# Editing an antibody against a UPF0033 domain-containing protein

The antibody Fv covered a surface of helices and loops on its target, a UPF0033 domain-containing protein. Exposed hydrophobic side chains lay beside a run of basic residues, with acidic groups nearby.

Target sequence: MTSDQMLDVTGLACPMPIIRTKKKMNDLAEGQVLEIHATDKGAKADLAAWAKSSGHELITQTEEGHVLKFWVRKGS

Starting antibody: VH: EVQLVQSGAEVKKPGASVKVSCKASGYTFTKHTIHWVRQAPGQGLEWIGWIYPGAGQITYRRKFQGRVTMTADTSTSTVYMELSSLRSEDTAVYYCARWEFNLLTDELDMYWGQGTLVTVSS VL: DVQVTQSPSSLSASVGDRVTITCRSSQSVEYETEEPSVSWYLHKPGKAPQLLIYENDERASGVPDRFSGSGSGTDFTLTISSLQPEDFATYYCQQDYKPPLTFGQGTKVEIK

A model of the two together, with the target as the first chain:
Amino acid sequence: MTSDQMLDVTGLACPMPIIRTKKKMNDLAEGQVLEIHATDKGAKADLAAWAKSSGHELITQTEEGHVLKFWVRKGS
Amino acid sequence: EVQLVQSGAEVKKPGASVKVSCKASGYTFTKHTIHWVRQAPGQGLEWIGWIYPGAGQITYRRKFQGRVTMTADTSTSTVYMELSSLRSEDTAVYYCARWEFNLLTDELDMYWGQGTLVTVSS
Amino acid sequence: DVQVTQSPSSLSASVGDRVTITCRSSQSVEYETEEPSVSWYLHKPGKAPQLLIYENDERASGVPDRFSGSGSGTDFTLTISSLQPEDFATYYCQQDYKPPLTFGQGTKVEIK
Repeated sequence: MTSDQMLDVTGLACPMPIIRTKKKMNDLAEGQVLEIHATDKGAKADLAAWAKSSGHELITQTEEGHVLKFWVRKGS
Repeated sequence: EVQLVQSGAEVKKPGASVKVSCKASGYTFTKHTIHWVRQAPGQGLEWIGWIYPGAGQITYRRKFQGRVTMTADTSTSTVYMELSSLRSEDTAVYYCARWEFNLLTDELDMYWGQGTLVTVSS
Repeated sequence: DVQVTQSPSSLSASVGDRVTITCRSSQSVEYETEEPSVSWYLHKPGKAPQLLIYENDERASGVPDRFSGSGSGTDFTLTISSLQPEDFATYYCQQDYKPPLTFGQGTKVEIK
């Protein structure tokens, strides 16, 4: 999966991954994809809820070893 | 309403262990991370680690690795922090805490337990 | 580990005063393009700590606008624009840019 920007929030506990993701999304234009790397398993639920409530699209997510990866498309 | 209620004060001798409980209510216990923080007399706050009960995921600060054990009991919505090989410098108030980010207001809330005094004296 | 050091260790002030507390980190705590990961807490004896500021300049829920945070690189500041009676407490800065999370040693704000 390709992305326009990547955010590394590995090692951070909730809610820091979601706070950082929200701020980073401000650097993207509508339609661009942010790739997010996290290790706190609680981030999965938080990012999914945040993307939905903010009008963004969680395109896909994977788990590679200890690292969770998310691809979120910026909406309006 | 979110509440974190901790176990009572403990007095321990050097070399012993202490297990502090933190009972959570008012939210879905398995969906939120609980942090443990302490403050020794005359000192600043010190982060110990966190536990995510939903997956049993735990992170300890390296300083405490080998002496700290965190567990969670989902049937009672309770997390535990056990510190072994106690020393006088482990005398502190121990807090459990939970952060919550409100997606509608973009505001961060914190919820703290009332604190548990652990005194280590010979 | 990233260390954070506060200045001053204590100060005396009167109600209505403007108070400034400084926090210096041992290395940059800015994520990517200068987005600092610094938080500020208020702590009173016998009570749990209270989050005031997170991510350098964001006020936590319910925190009055007399509290503000600023700074970049390694230098960060908490400002209380007009000190109130309930603001006499010990204040801590904290970095959460890199694990482990670390706190400053505290700044005690006392009544003059």

All structures and changes in binding came from computation, not experiment. Numbering is sequential along each chain; H: and L: mark the antibody's heavy and light chains, and unprefixed residues are the target's. Each step edited the parent, the best design so far.

## 1. H:Tyr52Val and H:Gln57Asp

Predicted binding was about unchanged by H:Tyr52Val and H:Gln57Asp in CDR-H2, so the parent stayed. The tyrosine had rested against Lys41 and Gly42, and the glutamine had hydrogen-bonded to the Thr39 and Lys41 backbone. Neither replacement held a contact, suggesting these interactions were dispensable or offset elsewhere.

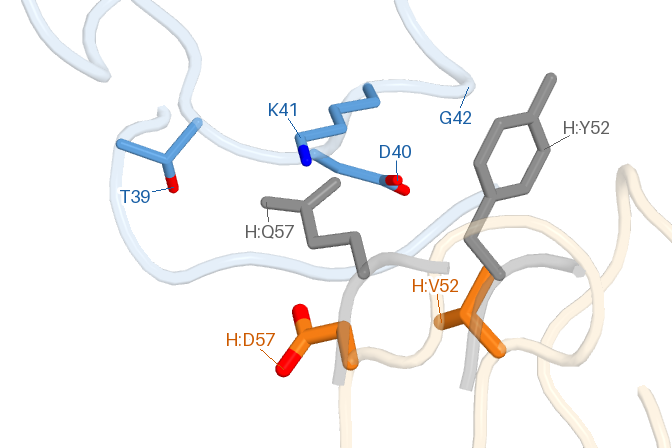
H:Tyr52Val and H:Gln57Asp beside Thr39 to Gly42, with old side chains gray, new ones orange and target residues blue. The close-ups each come from a single predicted structure, whose polar contacts are dashed; the discussion ignores those that don't recur across predictions.

## 2. H:Trp99Leu and L:Tyr97Arg

Together, H:Trp99Leu and L:Tyr97Arg improved predicted binding and were carried forward. In CDR-H3, leucine preserved the tryptophan's packing against Pro15. In CDR-L3, the tyrosine had only grazed Leu12 and Arg20, whereas arginine hydrogen-bonded to the Thr10 backbone. Either edit could have been responsible.

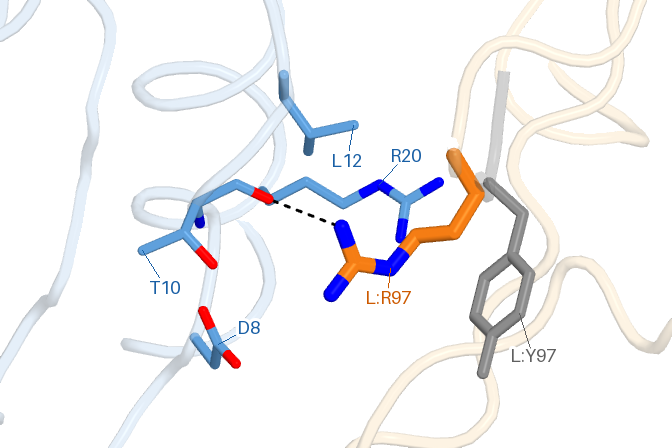
L:Tyr97Arg with Asp8, Thr10, Leu12 and Arg20.

## 3. H:Glu107Ser, L:Thr33Tyr and L:Pro99Gly

The edits H:Glu107Ser, L:Thr33Tyr and L:Pro99Gly were expected to hurt binding and were dropped. Faint contacts from L:Thr33 to Lys24 and L:Pro99 to Gly11 vanished, while H:107 stayed off the target. These changes explain little, though glycine may have loosened CDR-L3.

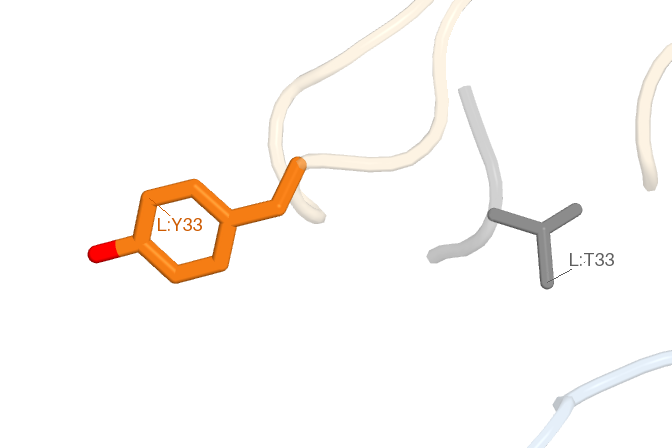
L:Thr33Tyr, with the old binder overlaid on the new pose and no target residue close enough to draw.

## 4. L:Tyr31Asp, L:Glu55Arg and L:Arg97Asp

Predicted binding was weaker with L:Tyr31Asp, L:Glu55Arg and L:Arg97Asp, and the parent stood. Both aspartates formed salt bridges with Arg20. However, CDR-L2 traded the L:Glu55 bridge to Arg20 for a positive charge near Arg20 and Lys23, and repulsion may have outweighed the gains.

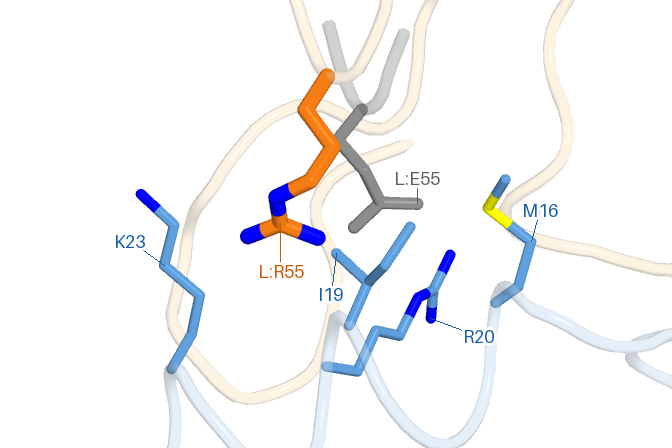
L:Glu55Arg with Met16, Ile19, Arg20 and Lys23.

## 5. H:Phe101Thr, L:Tyr31Arg and L:Arg97Phe

Combining H:Phe101Thr, L:Tyr31Arg and L:Arg97Phe greatly reduced predicted binding, so none was kept. In the parent, H:Phe101 covered Pro15 and Ile19, L:Tyr31 met Leu7, and L:Arg97 bonded to the Thr10 backbone. The variant could not be placed reliably, leaving lost aromatic packing as only a possible cause.

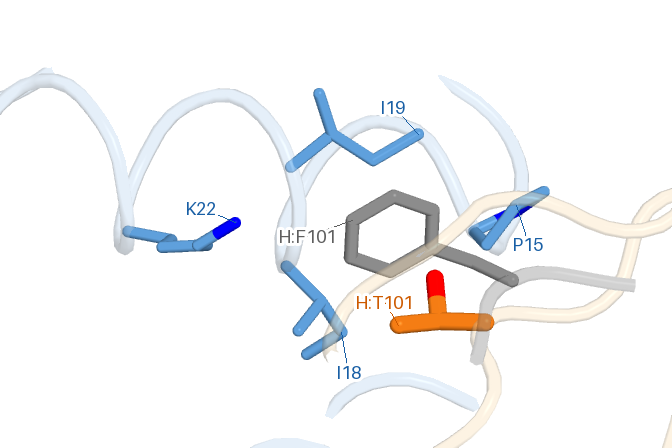
H:Phe101Thr with Pro15, Ile18, Ile19 and Lys22.

## 6. H:Leu99Phe and H:Asp106Arg

In CDR-H3, H:Leu99Phe and H:Asp106Arg were predicted to diminish binding sharply and were discarded. Leucine had contacted Pro15, and aspartate had paired with Lys22. No dependable model of the complex emerged, but H:99 had previously accommodated tryptophan, making charge reversal a likelier cause than bulk.

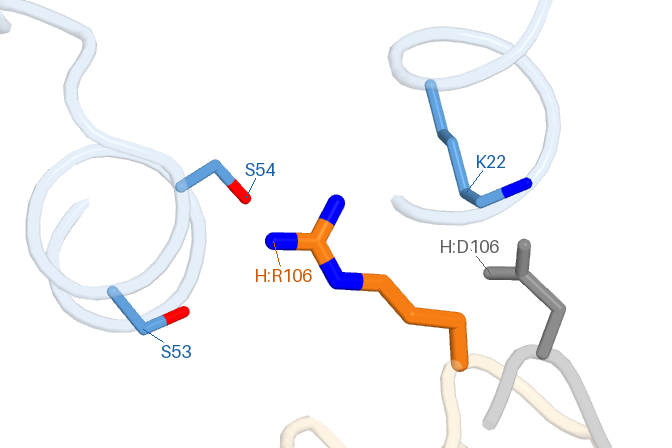
H:Asp106Arg with Lys22, Ser53 and Ser54.

## 7. H:Tyr52Asn and H:Leu99Asp

With H:Tyr52Asn and H:Leu99Asp, predicted binding fell, and the parent remained. The antibody shifted, and asparagine merely brushed Asp40 where tyrosine had lain against Lys41 and Gly42. Aspartate still met Pro15, but holding a charge against that nonpolar ring was probably costly.

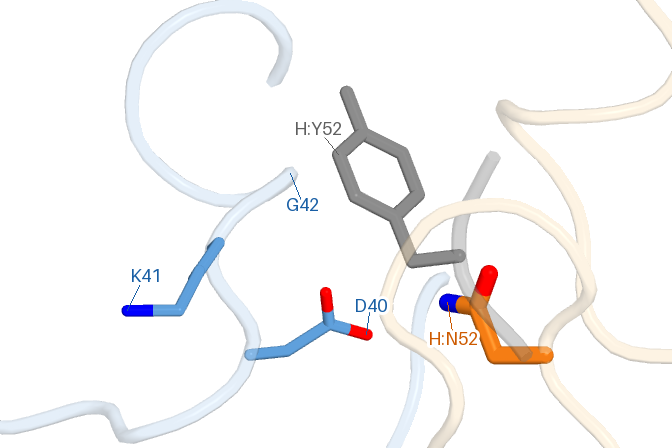
H:Tyr52Asn with Asp40, Lys41 and Gly42.

## 8. H:Leu108Ile

Alone, H:Leu108Ile weakened predicted binding and was not adopted. Either side chain at this CDR-H3 position only skimmed Pro15 and Ile19, and L:Glu35 gained a salt bridge to Lys23. The contacts do not explain the result.

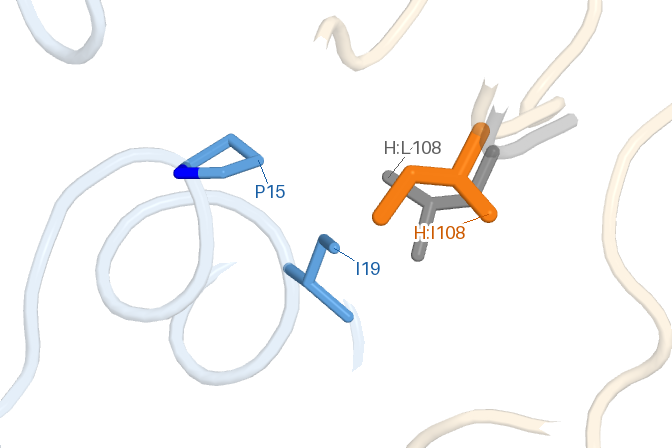
H:Leu108Ile with Pro15 and Ile19.

## 9. H:Leu103Trp

The edit H:Leu103Trp was predicted to boost binding and entered the parent. Tryptophan retained leucine's packing against Ile18 and Trp50 and the backbone hydrogen bond to Lys22. It also reached Ala49 and hydrogen-bonded to Ser53. A broad ring bearing a hydrogen-bond donor plausibly suited this hydrophobic patch with its polar rim.

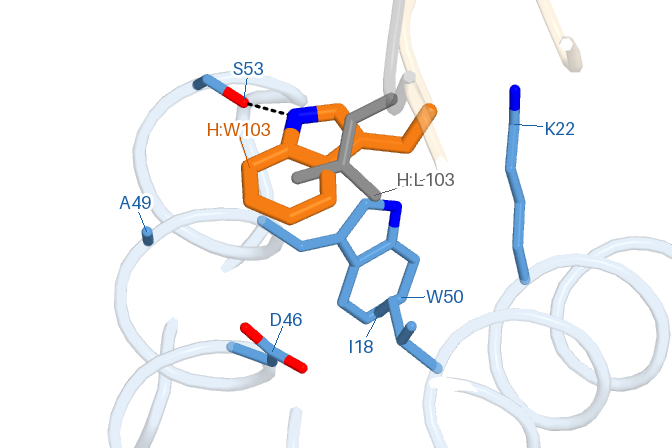
H:Leu103Trp with Ile18, Lys22, Ala49, Trp50 and Ser53.

## 10. L:Asp96Ile and L:Arg97Gln

Predicted binding was reduced by L:Asp96Ile and L:Arg97Gln, so both were set aside. The aspartate's salt bridge to Arg20 gave way to glancing contacts with Leu12 and Met16. Since L:97 touched the target only lightly before and after, the lost bridge seemed the likelier cause.

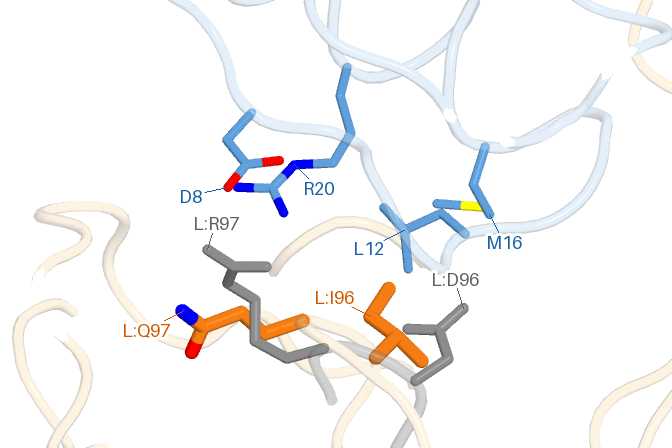
L:Asp96Ile and L:Arg97Gln with Asp8, Leu12, Met16 and Arg20.

## 11. H:Trp50Tyr, H:Tyr52Asn and L:Glu55Gln

Predicted binding was stronger with H:Trp50Tyr, H:Tyr52Asn and L:Glu55Gln, giving a new parent. H:Tyr50 kept the packing against Ala13 and Asp40, and both it and H:Asn52 hydrogen-bonded to Asp40, while H:Thr33 switched from Asp40 to the Cys14 backbone. L:Gln55 still touched Arg20, without the salt bridge, and L:Asp57 paired with Lys23. The donors around Asp40 may have helped, although no edit was isolated.

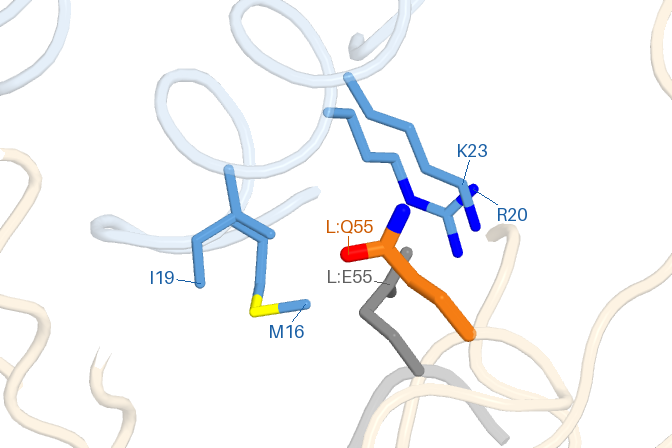
L:Glu55Gln with Met16, Ile19, Arg20 and Lys23.

## 12. H:His35Val, H:Tyr50Asn and L:Lys98Tyr

The combination of H:His35Val, H:Tyr50Asn and L:Lys98Tyr was expected to hurt binding and was dropped. Valine lost the histidine's faint contact with Ala13, and the short asparagine no longer reached Asp40. Replacing L:Lys98 removed its salt bridge to Asp8 and hydrogen bond to Thr10. Losses at either acidic site could have mattered.

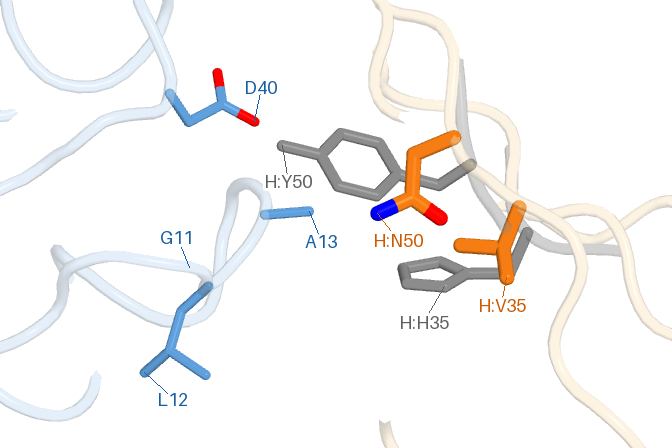
H:Tyr50Asn and H:His35Val with Gly11, Leu12, Ala13 and Asp40.

## 13. H:Asn52Tyr, H:Glu107Leu and L:Arg97Trp

Introducing H:Asn52Tyr, H:Glu107Leu and L:Arg97Trp diminished predicted binding, leaving the parent in place. Tyrosine exchanged the Asp40 hydrogen bond for one to Asp46, tryptophan lost the arginine's bond to the Asp8 backbone, and H:107 again made no lasting contact. The new contacts apparently failed to compensate.

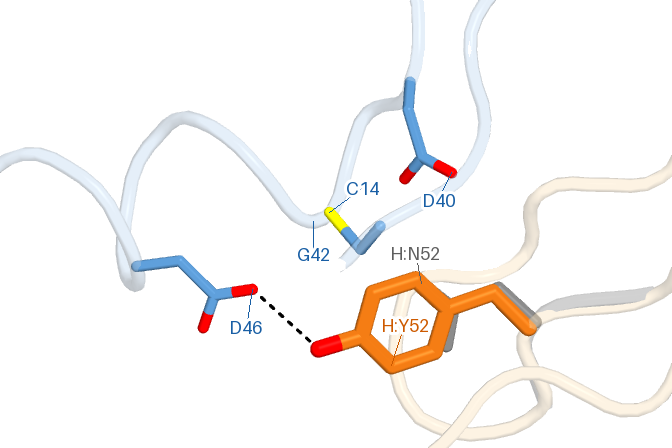
H:Asn52Tyr with Cys14, Asp40, Gly42 and Asp46.

## 14. L:Asp96Asn

By itself, L:Asp96Asn made predicted binding weaker and was not kept. The salt bridge and backbone hydrogen bond to Arg20 disappeared, and nearby L:Lys98 released Asp8 and Thr10. Asparagine closely matches aspartate in size, so the negative charge probably mattered.

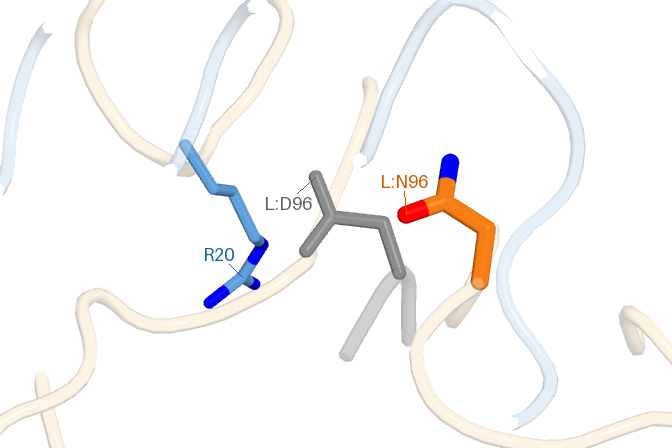
L:Asp96Asn with Arg20.

## 15. H:Trp103Leu

The reversal H:Trp103Leu left predicted binding essentially unchanged, and the parent kept tryptophan. Leucine held the Ile18 contact and the backbone bond to Lys22 but lost Ala49, Trp50 and Ser53. The contacts do not explain this tolerance; the advantage in step 9 may have depended on the surrounding sequence.

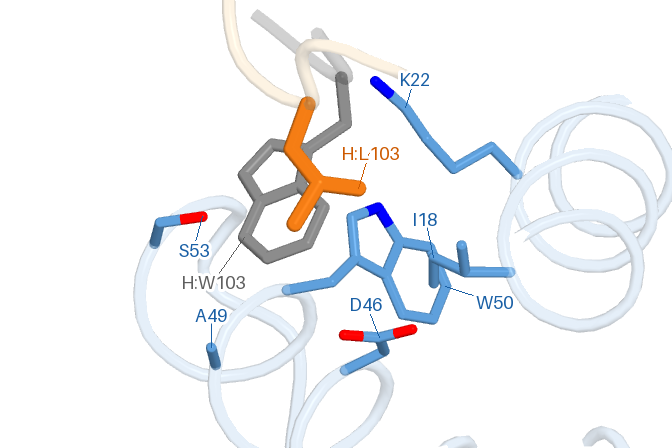
H:Trp103Leu with Ile18, Lys22, Ala49, Trp50 and Ser53.

## 16. H:Asp106Lys

Predicted binding was reduced by H:Asp106Lys, which was discarded. The salt bridge to Lys22 became a marginal contact between like charges, and H:Trp103 lost its backbone bond to Lys22 and its Ala49 packing. As in step 6, this suggested a preference for an acid here.

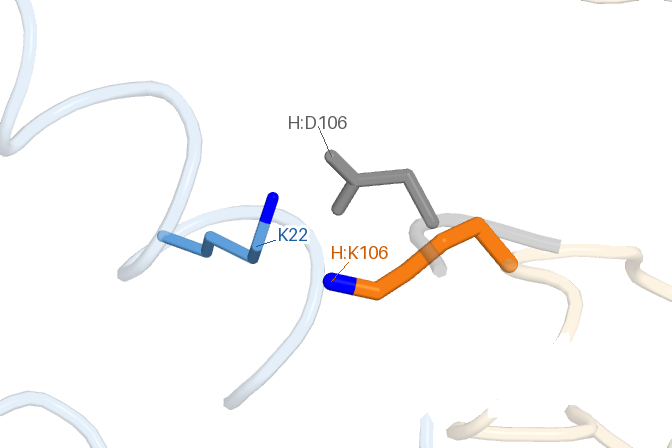
H:Asp106Lys with Lys22.

## What the target wants from a binder

The best design came from step 11, with far stronger predicted binding than the start. It carried H:Trp50Tyr, H:Tyr52Asn, H:Trp99Leu, H:Leu103Trp, L:Glu55Gln and L:Tyr97Arg.

Final antibody: VH: EVQLVQSGAEVKKPGASVKVSCKASGYTFTKHTIHWVRQAPGQGLEWIGYINPGAGQITYRRKFQGRVTMTADTSTSTVYMELSSLRSEDTAVYYCARLEFNWLTDELDMYWGQGTLVTVSS VL: DVQVTQSPSSLSASVGDRVTITCRSSQSVEYETEEPSVSWYLHKPGKAPQLLIYQNDERASGVPDRFSGSGSGTDFTLTISSLQPEDFATYYCQQDRKPPLTFGQGTKVEIK

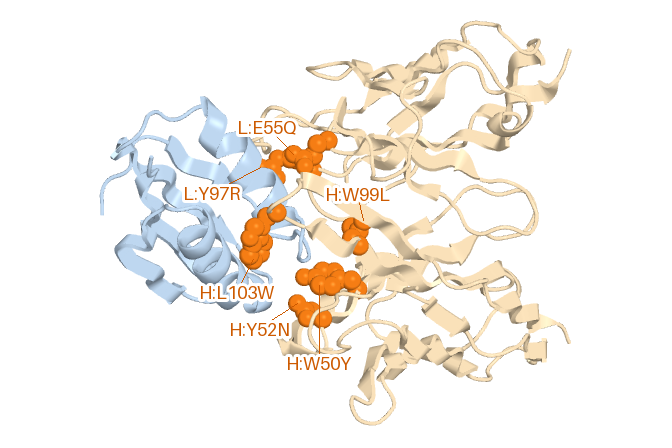
The final complex, with the target pale blue, the binder pale orange and side chains differing from the start as orange spheres.

The predictions favored acids facing the basic helix, most clearly L:Asp96 against Arg20 and H:Asp106 against Lys22. They also favored a hydrophobic CDR-H3: H:Leu99, H:Phe101 and H:Leu108 over Pro15, Ile18 and Ile19, and H:Trp103 toward Trp50, though leucine served about equally there in the final design.

Combined edits gave less direct support to hydrogen-bond donors at H:50 and H:52 for Asp40, and to L:Arg97 and L:Lys98 near Asp8 and Thr10. The predictions argued against neutralizing L:96, placing a positive charge at H:106 or using isoleucine at H:108, and more tentatively against a positive L:55, an acidic H:99 or a small polar H:101.